# Designing a minibinder against a Streptomyces single-strand DNA-binding protein

The target is a single-strand DNA-binding protein from Streptomyces, or possibly one domain of it. Its binding site spans strands and neighboring loops, mixing nonpolar patches with positively charged arginines.

Target sequence: MAIDHRPLQLVGEVSARDGGPDLVRAVDGELELRFTLSIPRWRNARLDGRDYHRVVLRSPGTGDAAAYAAVLRPGQRLHVHGVWRTRVGLAGTVDELVVTRLWAPLPIPAGTPVRQPREGDLL

Starting 77-residue binder: SIPKFLEKLYNIKKGEVVKVDYLNVILEVKATKITDKDIELEIKIKDQTYNFTIEKDKFKKEILDVLDAAVAQYLNQ

In silico complex, binder last:
């Protein structure tokens, strides 16, 4: 059995990669805010690039996912804690950190109206 | 406007320690060496110490990435 040593916590900034934060209704009816975090990579005490991780904030209906969809933008710095999952979609598999806790080091601006979610992959 | 902690970091002097409450973690950021090209930082979180080097002309651009990395290293140990 392989042990997964990926970090359970990520600290970085929301990326414009993959079109930025995307609000999706999953097949089970819950909302998912899907986004990419850009994480600085350090080598020999110096910045050596960035790693990118898919992150998902799930909630029922009008919960946290919808609220954050109104306010999260590329450039927003976040600390997230969660559990890794593999989601199977039409284009293949996606490894994602499913958020259990989320913090921001700087205030998140007041939101705009909640976006309408798009329908997500069945798998 | 620029947060006060960030203004202090932008103007950090050799040997100066700037305390920052960042992501509910208290970081003590110290500039241990400033050369013609680089600023060397020692960041303490409780009993742990992390070292970073930033090119002077990239300092304002990269300092938040340094804080993110220090917090991440501390939290994931």
């Amino acid at each position: 059995m392989a042990i997964d040593h990926r970090p359970l916590q990520l600290v970085g900034e929301v990326s414009a990669r993959d079109g930025g934060p995307d609000l999706v209704r999953a097949v089970d009816g819950e909302l998912e805010l899907r986004f990419t975090l850009s994480i600085p990579r350090w080598r020999n005490a110096r910045l050596d690039g960035r790693d990118y991780h898919r992150v998902v904030l799930r909630s029922p209906g009008t919960g946290d996912a919808a609220a954050y969809a109104a306010v999260l933008r590329p450039g927003q710095r976040l600390h997230v804690h969660g559990v890794w999952r593999t989601r199977v979609g039409l284009a293949g598999t996606v490894d994602e950190l499913v958020v259990t806790r989320l913090w921001a080091p700087l205030p998140i601006p007041a939101g705009t109206p909640v976006r309408q979610p798009r329908e997500g992959d069945l798998l | 406007s620029i947060p006060k902690f960030l203004e202090k970091l932008y103007n950090i002097k050799k040997g100066e320690v700037v305390k920052v409450d960042y992501l509910n973690v208290i970081l003590e950021v110290k500039a241990t060496k400033i050369t013609d090209k680089d600023i060397e930082l020692e960041i303490k979180i409780k009993d742990q110490t992390y070292n970073f080097t930033i090119e002077k002309d990239k300092f304002k651009k990269e300092i938040l990435d340094v804080l993110d990395a220090a917090v991440a290293q501390y939290l994931n140990q």

All structures and effects on binding described here are computed rather than measured.

Initially, the binder's Leu23 loop rests against target His79, Trp103, Ala104 and Pro105. Binder strand 4 pairs its Thr53 backbone with target Ala45, while binder Phe52, Val66 and Ala69 gather around target Trp42. Binder helix 2 crosses target Val11 and forms salt bridges with target Arg50 and Arg77. This binder is the current lead until a design outperforms it.

## p.Glu55Gln + p.Leu64Phe

Compared with the current lead, p.Glu55Gln + p.Leu64Phe is predicted to bind worse. On binder strand 4, neutral Gln55 loses glutamate's glancing contact with target Arg46. On helix 2, Phe64 meets target Arg77 as leucine does. Lost charge attraction or added bulk could be responsible.

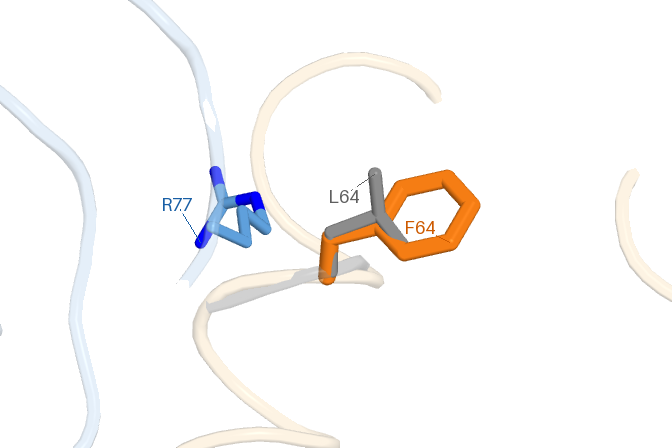
Binder p.Leu64Phe beside target Arg77, with the old binder overlaid on the new pose, the old side chain gray, the new orange and target residues blue. In every panel, a dashed line is a polar contact in that particular model; a bond that most other predictions lack is treated as absent in the text.

## p.Tyr22Phe + p.Leu64Lys

If the current lead receives p.Tyr22Phe + p.Leu64Lys, it is expected to bind less strongly. Without its hydroxyl, binder residue 22 on strand 1 leaves target Pro105 and only grazes Arg77. Binder Lys64 brings a positive charge near that arginine, plausibly causing repulsion.

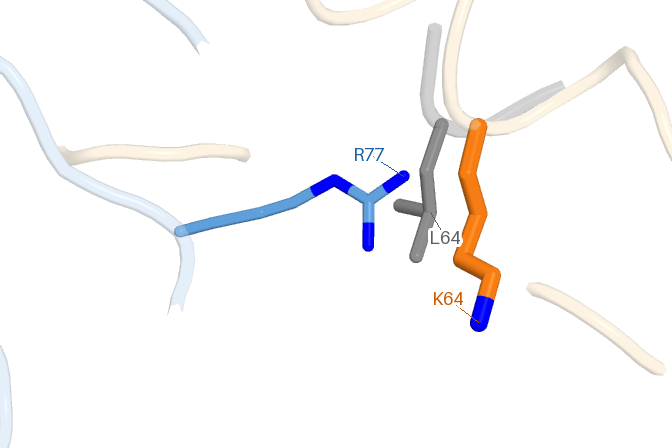
Binder p.Leu64Lys beside target Arg77.

## p.Leu23Ala + p.Asn51Val

The design under evaluation is p.Leu23Ala + p.Asn51Val, and it is modelled as a far looser binder than the current lead. No reliable pose emerges. Binder Asn51 on strand 4 only brushes target Ala45, whereas Leu23 covers the patch around target Trp103. Trimming the leucine is therefore the likelier cause, though it is not isolated.

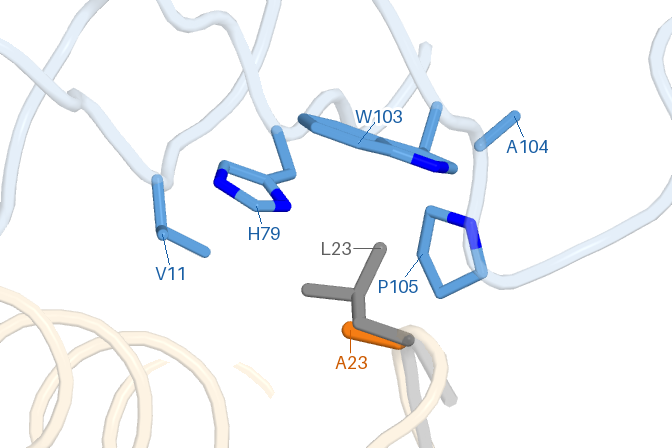
Binder p.Leu23Ala overlaid on the earlier pose near target His79, Trp103 and Pro105.

## p.Ala72Arg + p.Leu75Lys

The p.Ala72Arg + p.Leu75Lys variant is predicted to show far weaker binding than the current lead. On binder helix 2, Ala72 lies against target Val11, and Leu75 against target Gln9 and His79. Long, charged replacements may suit this close packing poorly, but their placement is uncertain.

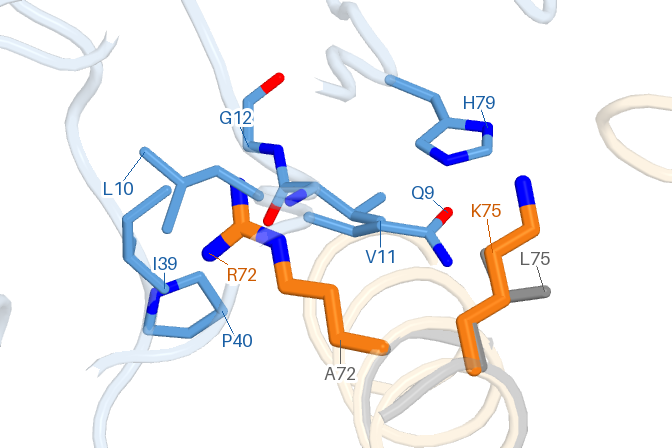
Binder p.Ala72Arg + p.Leu75Lys overlaid on the earlier pose near target Gln9, Val11 and His79.

## p.Asp38Glu + p.Asp68Glu

Once p.Asp38Glu + p.Asp68Glu is made, the binder is expected to grip more loosely than the current lead. Both acids lengthen and keep their salt bridges: binder residue 38 on strand 3 with target Arg46, and binder residue 68 on helix 2 with target Arg77. Glu68 also leans against that arginine. These contacts do not explain the decline.

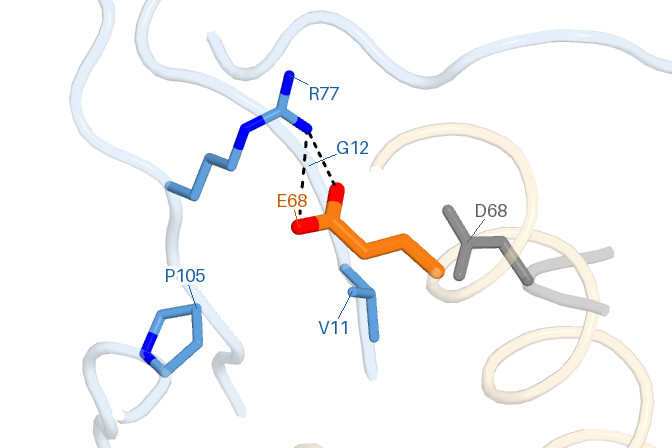
Binder p.Asp68Glu near target Val11 and Arg77.

## p.Leu64Thr + p.Ala72Leu

For p.Leu64Thr + p.Ala72Leu, computed binding is much lower than the current lead's. Binder residues 64 and 72 still touch target Arg77 and Val11, respectively. Leucine may crowd a space suited to alanine, and threonine is less favorable in helices, but the contacts do not settle the cause.

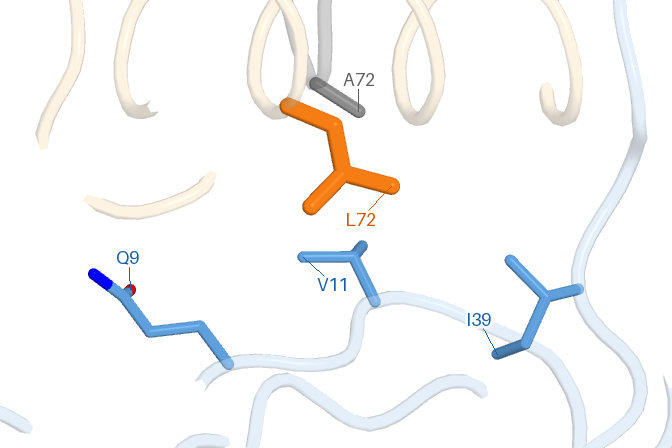
Binder p.Ala72Leu near target Gln9, Val11 and Ile39.

## p.Leu64Ile + p.Asp65Glu

Against the current lead, p.Leu64Ile + p.Asp65Glu gives worse predicted binding. Binder Ile64 stays against target Arg77. Next along helix 2, Asp65 bridges both target Arg50 and Arg77, but Glu65 keeps only the Arg50 bridge. The shorter acid may place its charge better between them.

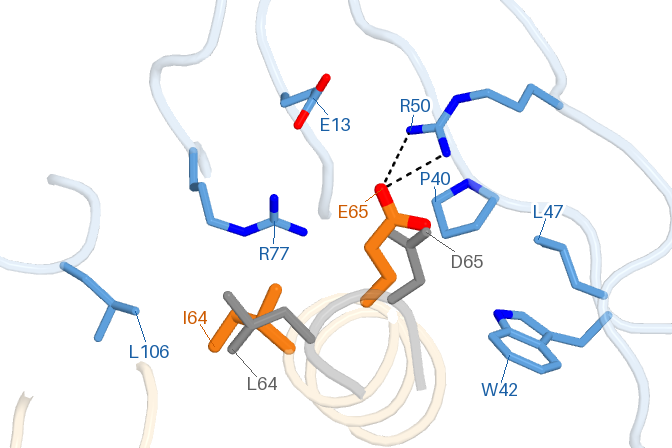
Binder p.Leu64Ile + p.Asp65Glu near target Pro40, Arg50 and Arg77.

## p.Leu23Asp + p.Leu64Val

If p.Leu23Asp + p.Leu64Val is introduced, the binder is predicted to bind far less strongly than the current lead. It cannot be placed with confidence. Binder Asp23 would put a charge where leucine meets target Trp103 and Pro105, probably a costly exchange. Binder Val64 also shortens the side chain that meets target Arg77.

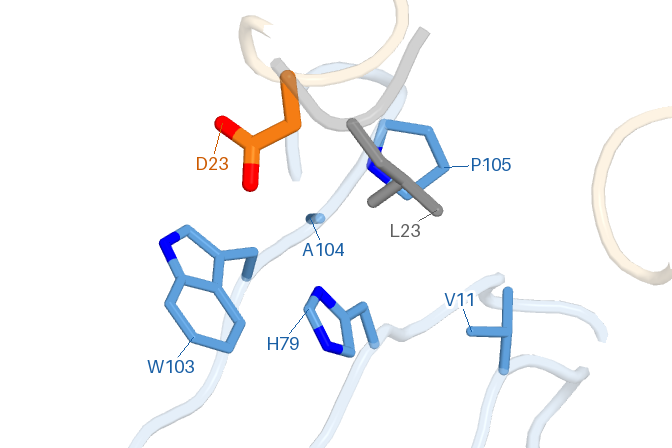
Binder p.Leu23Asp overlaid on the earlier pose near target His79, Trp103 and Pro105.

## p.Tyr22Phe + p.Asp68Glu

Here p.Tyr22Phe + p.Asp68Glu is evaluated, giving a far looser predicted binder than the current lead. Binder residue 22 moves from target Pro105 to Arg77. Binder Glu68 adds a salt bridge to target Arg50 but approaches the target's negative Glu13, while binder Asp65 and Ala72 lose their packing on target Pro40 and Val11. Repulsion and disturbed packing may outweigh the extra bridge.

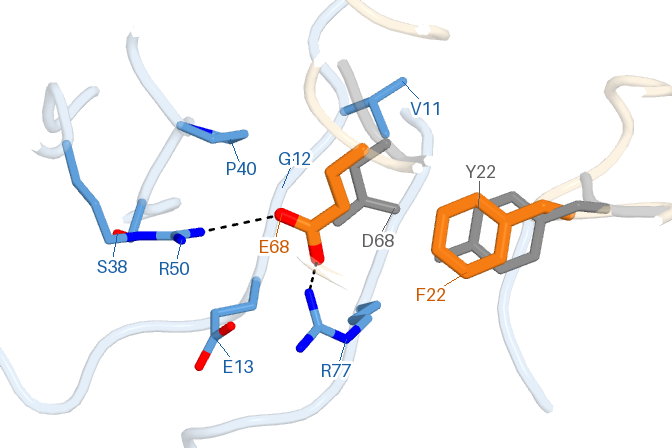
Binder p.Tyr22Phe + p.Asp68Glu near target Glu13, Arg50 and Arg77.

## p.Leu23Phe + p.Asn24Asp

The p.Leu23Phe + p.Asn24Asp variant is expected to bind about on par with the current lead. Binder Phe23 retains leucine's partners and also reaches target Val11, Arg77 and Leu78. Its loop neighbor, residue 24, skims target Trp103 before and after. The contacts leave unclear why broader packing brings no net gain, and the starting binder remains the current lead.

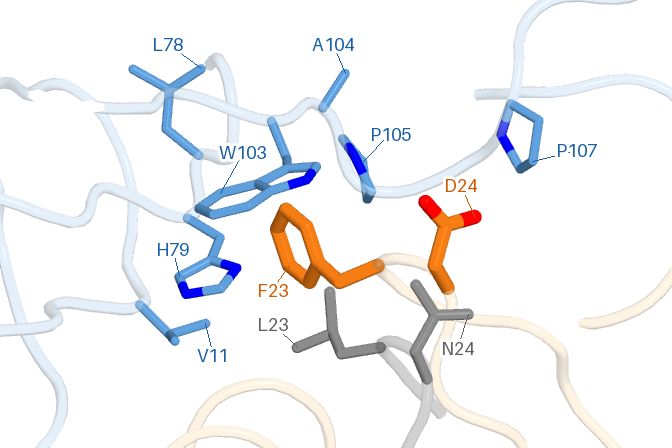
Binder p.Leu23Phe + p.Asn24Asp near target Leu78, His79 and Trp103.

## p.Leu23Phe + p.Asp38Glu

Once p.Leu23Phe + p.Asp38Glu is made, the binder is predicted to grip more tightly than the current lead. Binder Phe23 again extends to target Val11, Arg77 and Leu78, and binder Glu38 preserves the bridge to target Arg46. Binder Asn76 gains packing against target Pro7 and Gln9. The ring's larger surface plausibly helps, but neither substitution is tested alone. Both are carried forward.

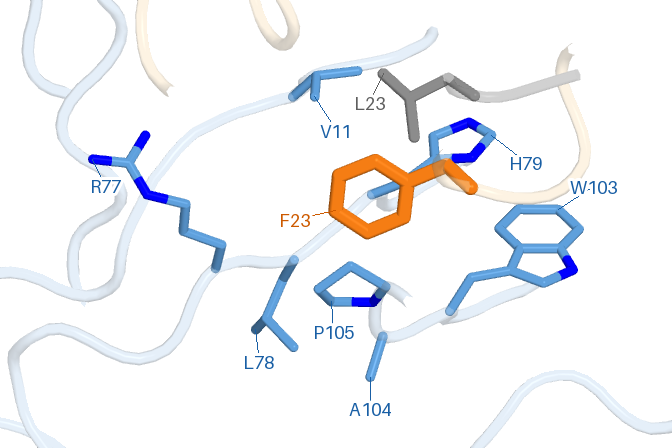
Binder p.Leu23Phe among target Val11, Arg77, Leu78, His79 and Trp103.

## p.Val66Ala + p.Asp68Ala

Relative to the current lead, p.Val66Ala + p.Asp68Ala is computed to bind better. Binder Ala66 still touches target Trp42, and binder Ala68 keeps target Val11 while giving up the Arg77 salt bridge. The pose shifts, and target Trp42 gains packing from binder Ile54 and a hydrogen bond with binder Asp65. Small, helix-favoring alanines may let helix 2 settle closer. This design becomes the current lead.

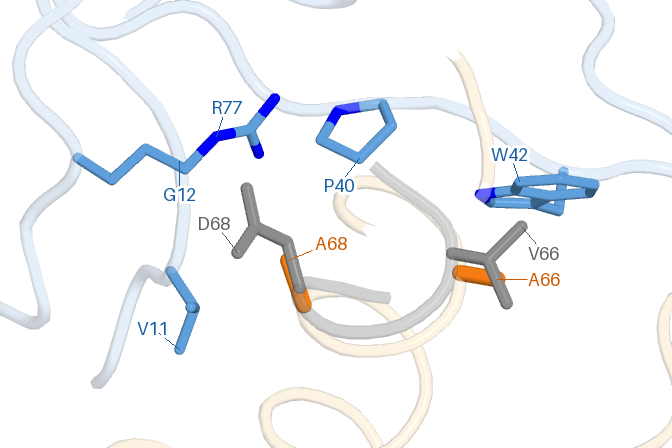
Binder p.Val66Ala + p.Asp68Ala near target Val11, Trp42 and Arg77.

## p.Asn51Phe + p.Ala72Ile

If the current lead takes p.Asn51Phe + p.Ala72Ile, it is expected to bind far less strongly. Binder residue 51 still only grazes target Ala45, and binder Ile72 stays on target Val11. However, the pose moves, and binder Phe23 loses target Arg77 and Leu78. As with leucine, bulk at position 72 may displace the helix.

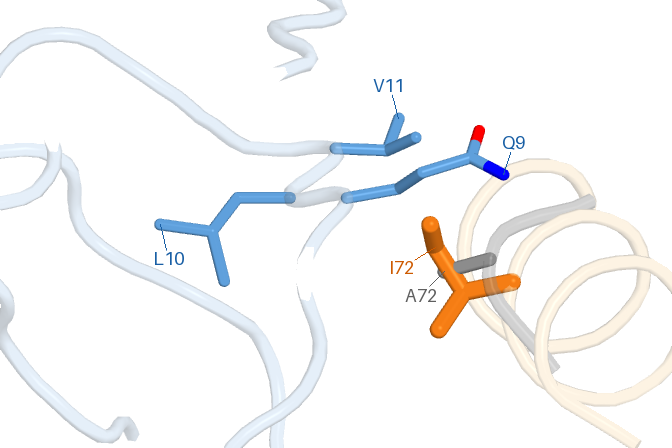
Binder p.Ala72Ile near target Gln9, Leu10 and Val11.

## p.Pro3Glu + p.Leu75Met

The pair evaluated is p.Pro3Glu + p.Leu75Met, and the result is modelled as a tighter binder than the current lead. On binder helix 1, residue 3 trades a faint contact with target Asp121 for packing against Pro107. Flexible, nonpolar binder Met75 keeps target Gln9 and exchanges His79 for Leu122 and Leu123 in the target's tail.

As the pose shifts, binder Ser1 and Ile2 hydrogen-bond to the backbone of target Pro105, while binder Phe23 releases target Val11, Arg77 and Leu78. Gains at both ends of the binder may outweigh that loss. Both substitutions are kept.

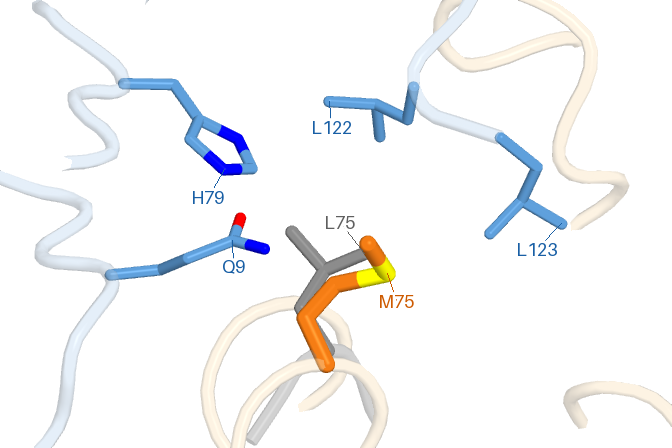
Binder p.Leu75Met near target Gln9, His79, Leu122 and Leu123.

## p.Glu38Phe + p.Ala66Leu

The p.Glu38Phe + p.Ala66Leu variant is predicted to show much weaker binding than the current lead. Binder Phe38 forfeits the salt bridge to target Arg46 and finds no stable partner. Binder Leu66 still meets target Trp42, but the pose shifts and binder Ser1 and Ile2 lose target Pro105. Both lost charge and crowding may contribute.

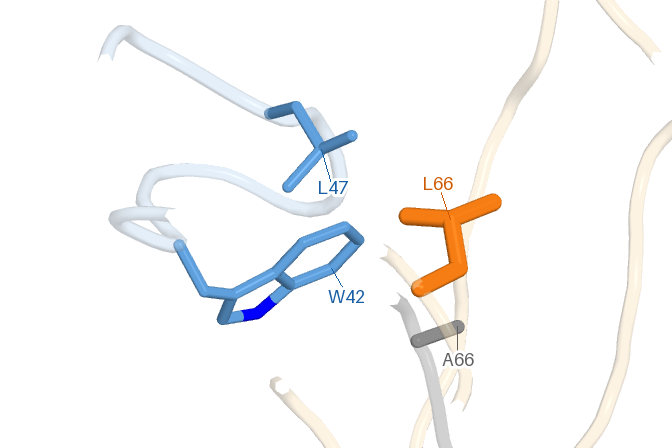
Binder p.Ala66Leu near target Trp42 and Leu47.

## p.Thr53Ile + p.Ala68Asp

With p.Thr53Ile + p.Ala68Asp in place, the binder is expected to grip more loosely than the current lead. Binder Ile53 keeps the backbone bond to target Ala45 and adds packing there. Binder Asp68 restores the bridge to target Arg77, yet the binder's N-terminus loses its hydrogen bonds to target Pro105. That bridge may come with a less favorable overall pose.

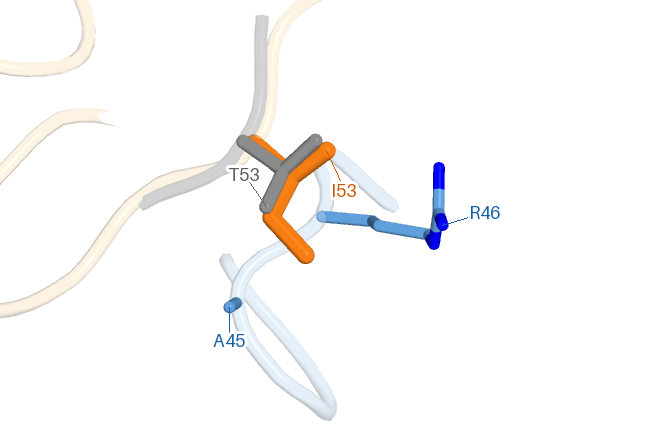
Binder p.Thr53Ile beside target Ala45 and Arg46.

## p.Phe52Tyr + p.Val71Ala

For p.Phe52Tyr + p.Val71Ala, predicted binding falls far below the current lead's. Binder Tyr52 remains on target Trp42, while Ala71 on helix 2 loses valine's light contact with target His79 and Leu122. Binder Phe23 and Asn24 also lose hydrogen bonds to the target's tail. A poorly accommodated hydroxyl or reduced support for the tail could explain this.

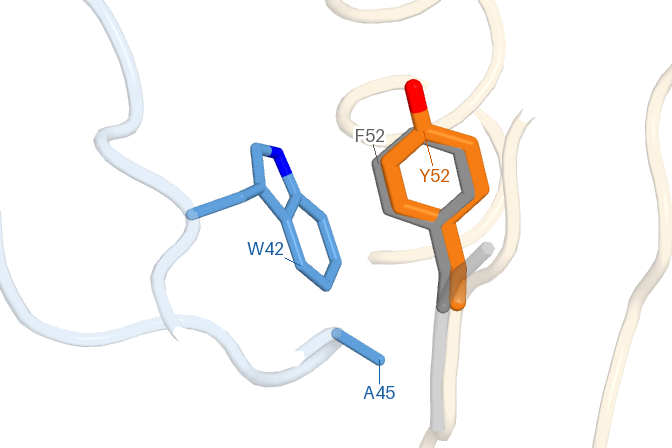
Binder p.Phe52Tyr beside target Trp42 and Ala45.

## p.Leu6Met + p.Phe52Thr

Set against the current lead, p.Leu6Met + p.Phe52Thr is computed to bind far worse, with no dependable pose. Before substitution, binder Leu6 on helix 1 touches target Leu106, and binder Phe52 lies against target Trp42. Small, polar threonine probably cannot replace that aromatic surface, although methionine may contribute too.

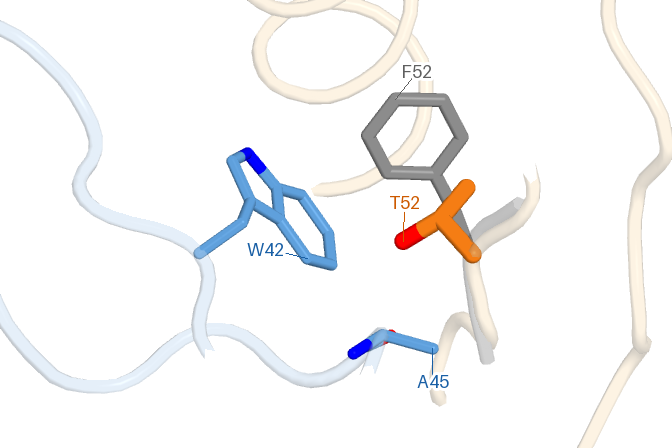
Binder p.Phe52Thr overlaid on the earlier pose near target Trp42 and Ala45.

## The resulting binder

The best design carries p.Pro3Glu + p.Leu23Phe + p.Asp38Glu + p.Val66Ala + p.Asp68Ala + p.Leu75Met. It is predicted to bind far better than the starting binder, with a confidently modelled interface.

Final sequence: SIEKFLEKLYNIKKGEVVKVDYFNVILEVKATKITDKEIELEIKIKDQTYNFTIEKDKFKKEILDALAAAVAQYMNQ

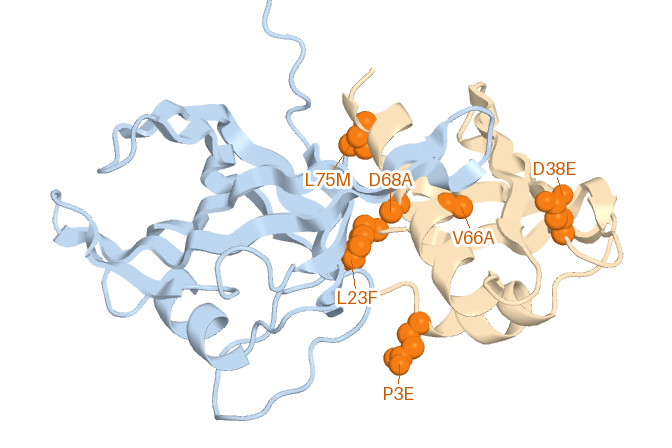
The final complex, with the target pale blue, the binder pale orange and side chains that differ from the start as orange spheres.

## What this target wants

Because substitutions come in pairs, preferences at individual positions are inferences. The predictions favor a large nonpolar side chain at binder position 23 against target Trp103 and Pro105, and phenylalanine at 52 against target Trp42, next to the backbone pairing of binder residue 53. They favor an acid at binder position 38 for target Arg46, and aspartate at 65 between target Arg50 and Arg77.

Along binder helix 2, they favor alanine at 66, 68 and 72, with leucine retained at 64. Binder Met75 and the Phe23 loop engage the target's tail, while the binder's N-terminus holds target Pro105.

The predictions argue against small or charged residues at binder position 23, polar replacements at 52, positive charge at 64 or 75, glutamate at 68, and bulk at 66 or 72. On this surface, they favor a close overall fit above an extra salt bridge.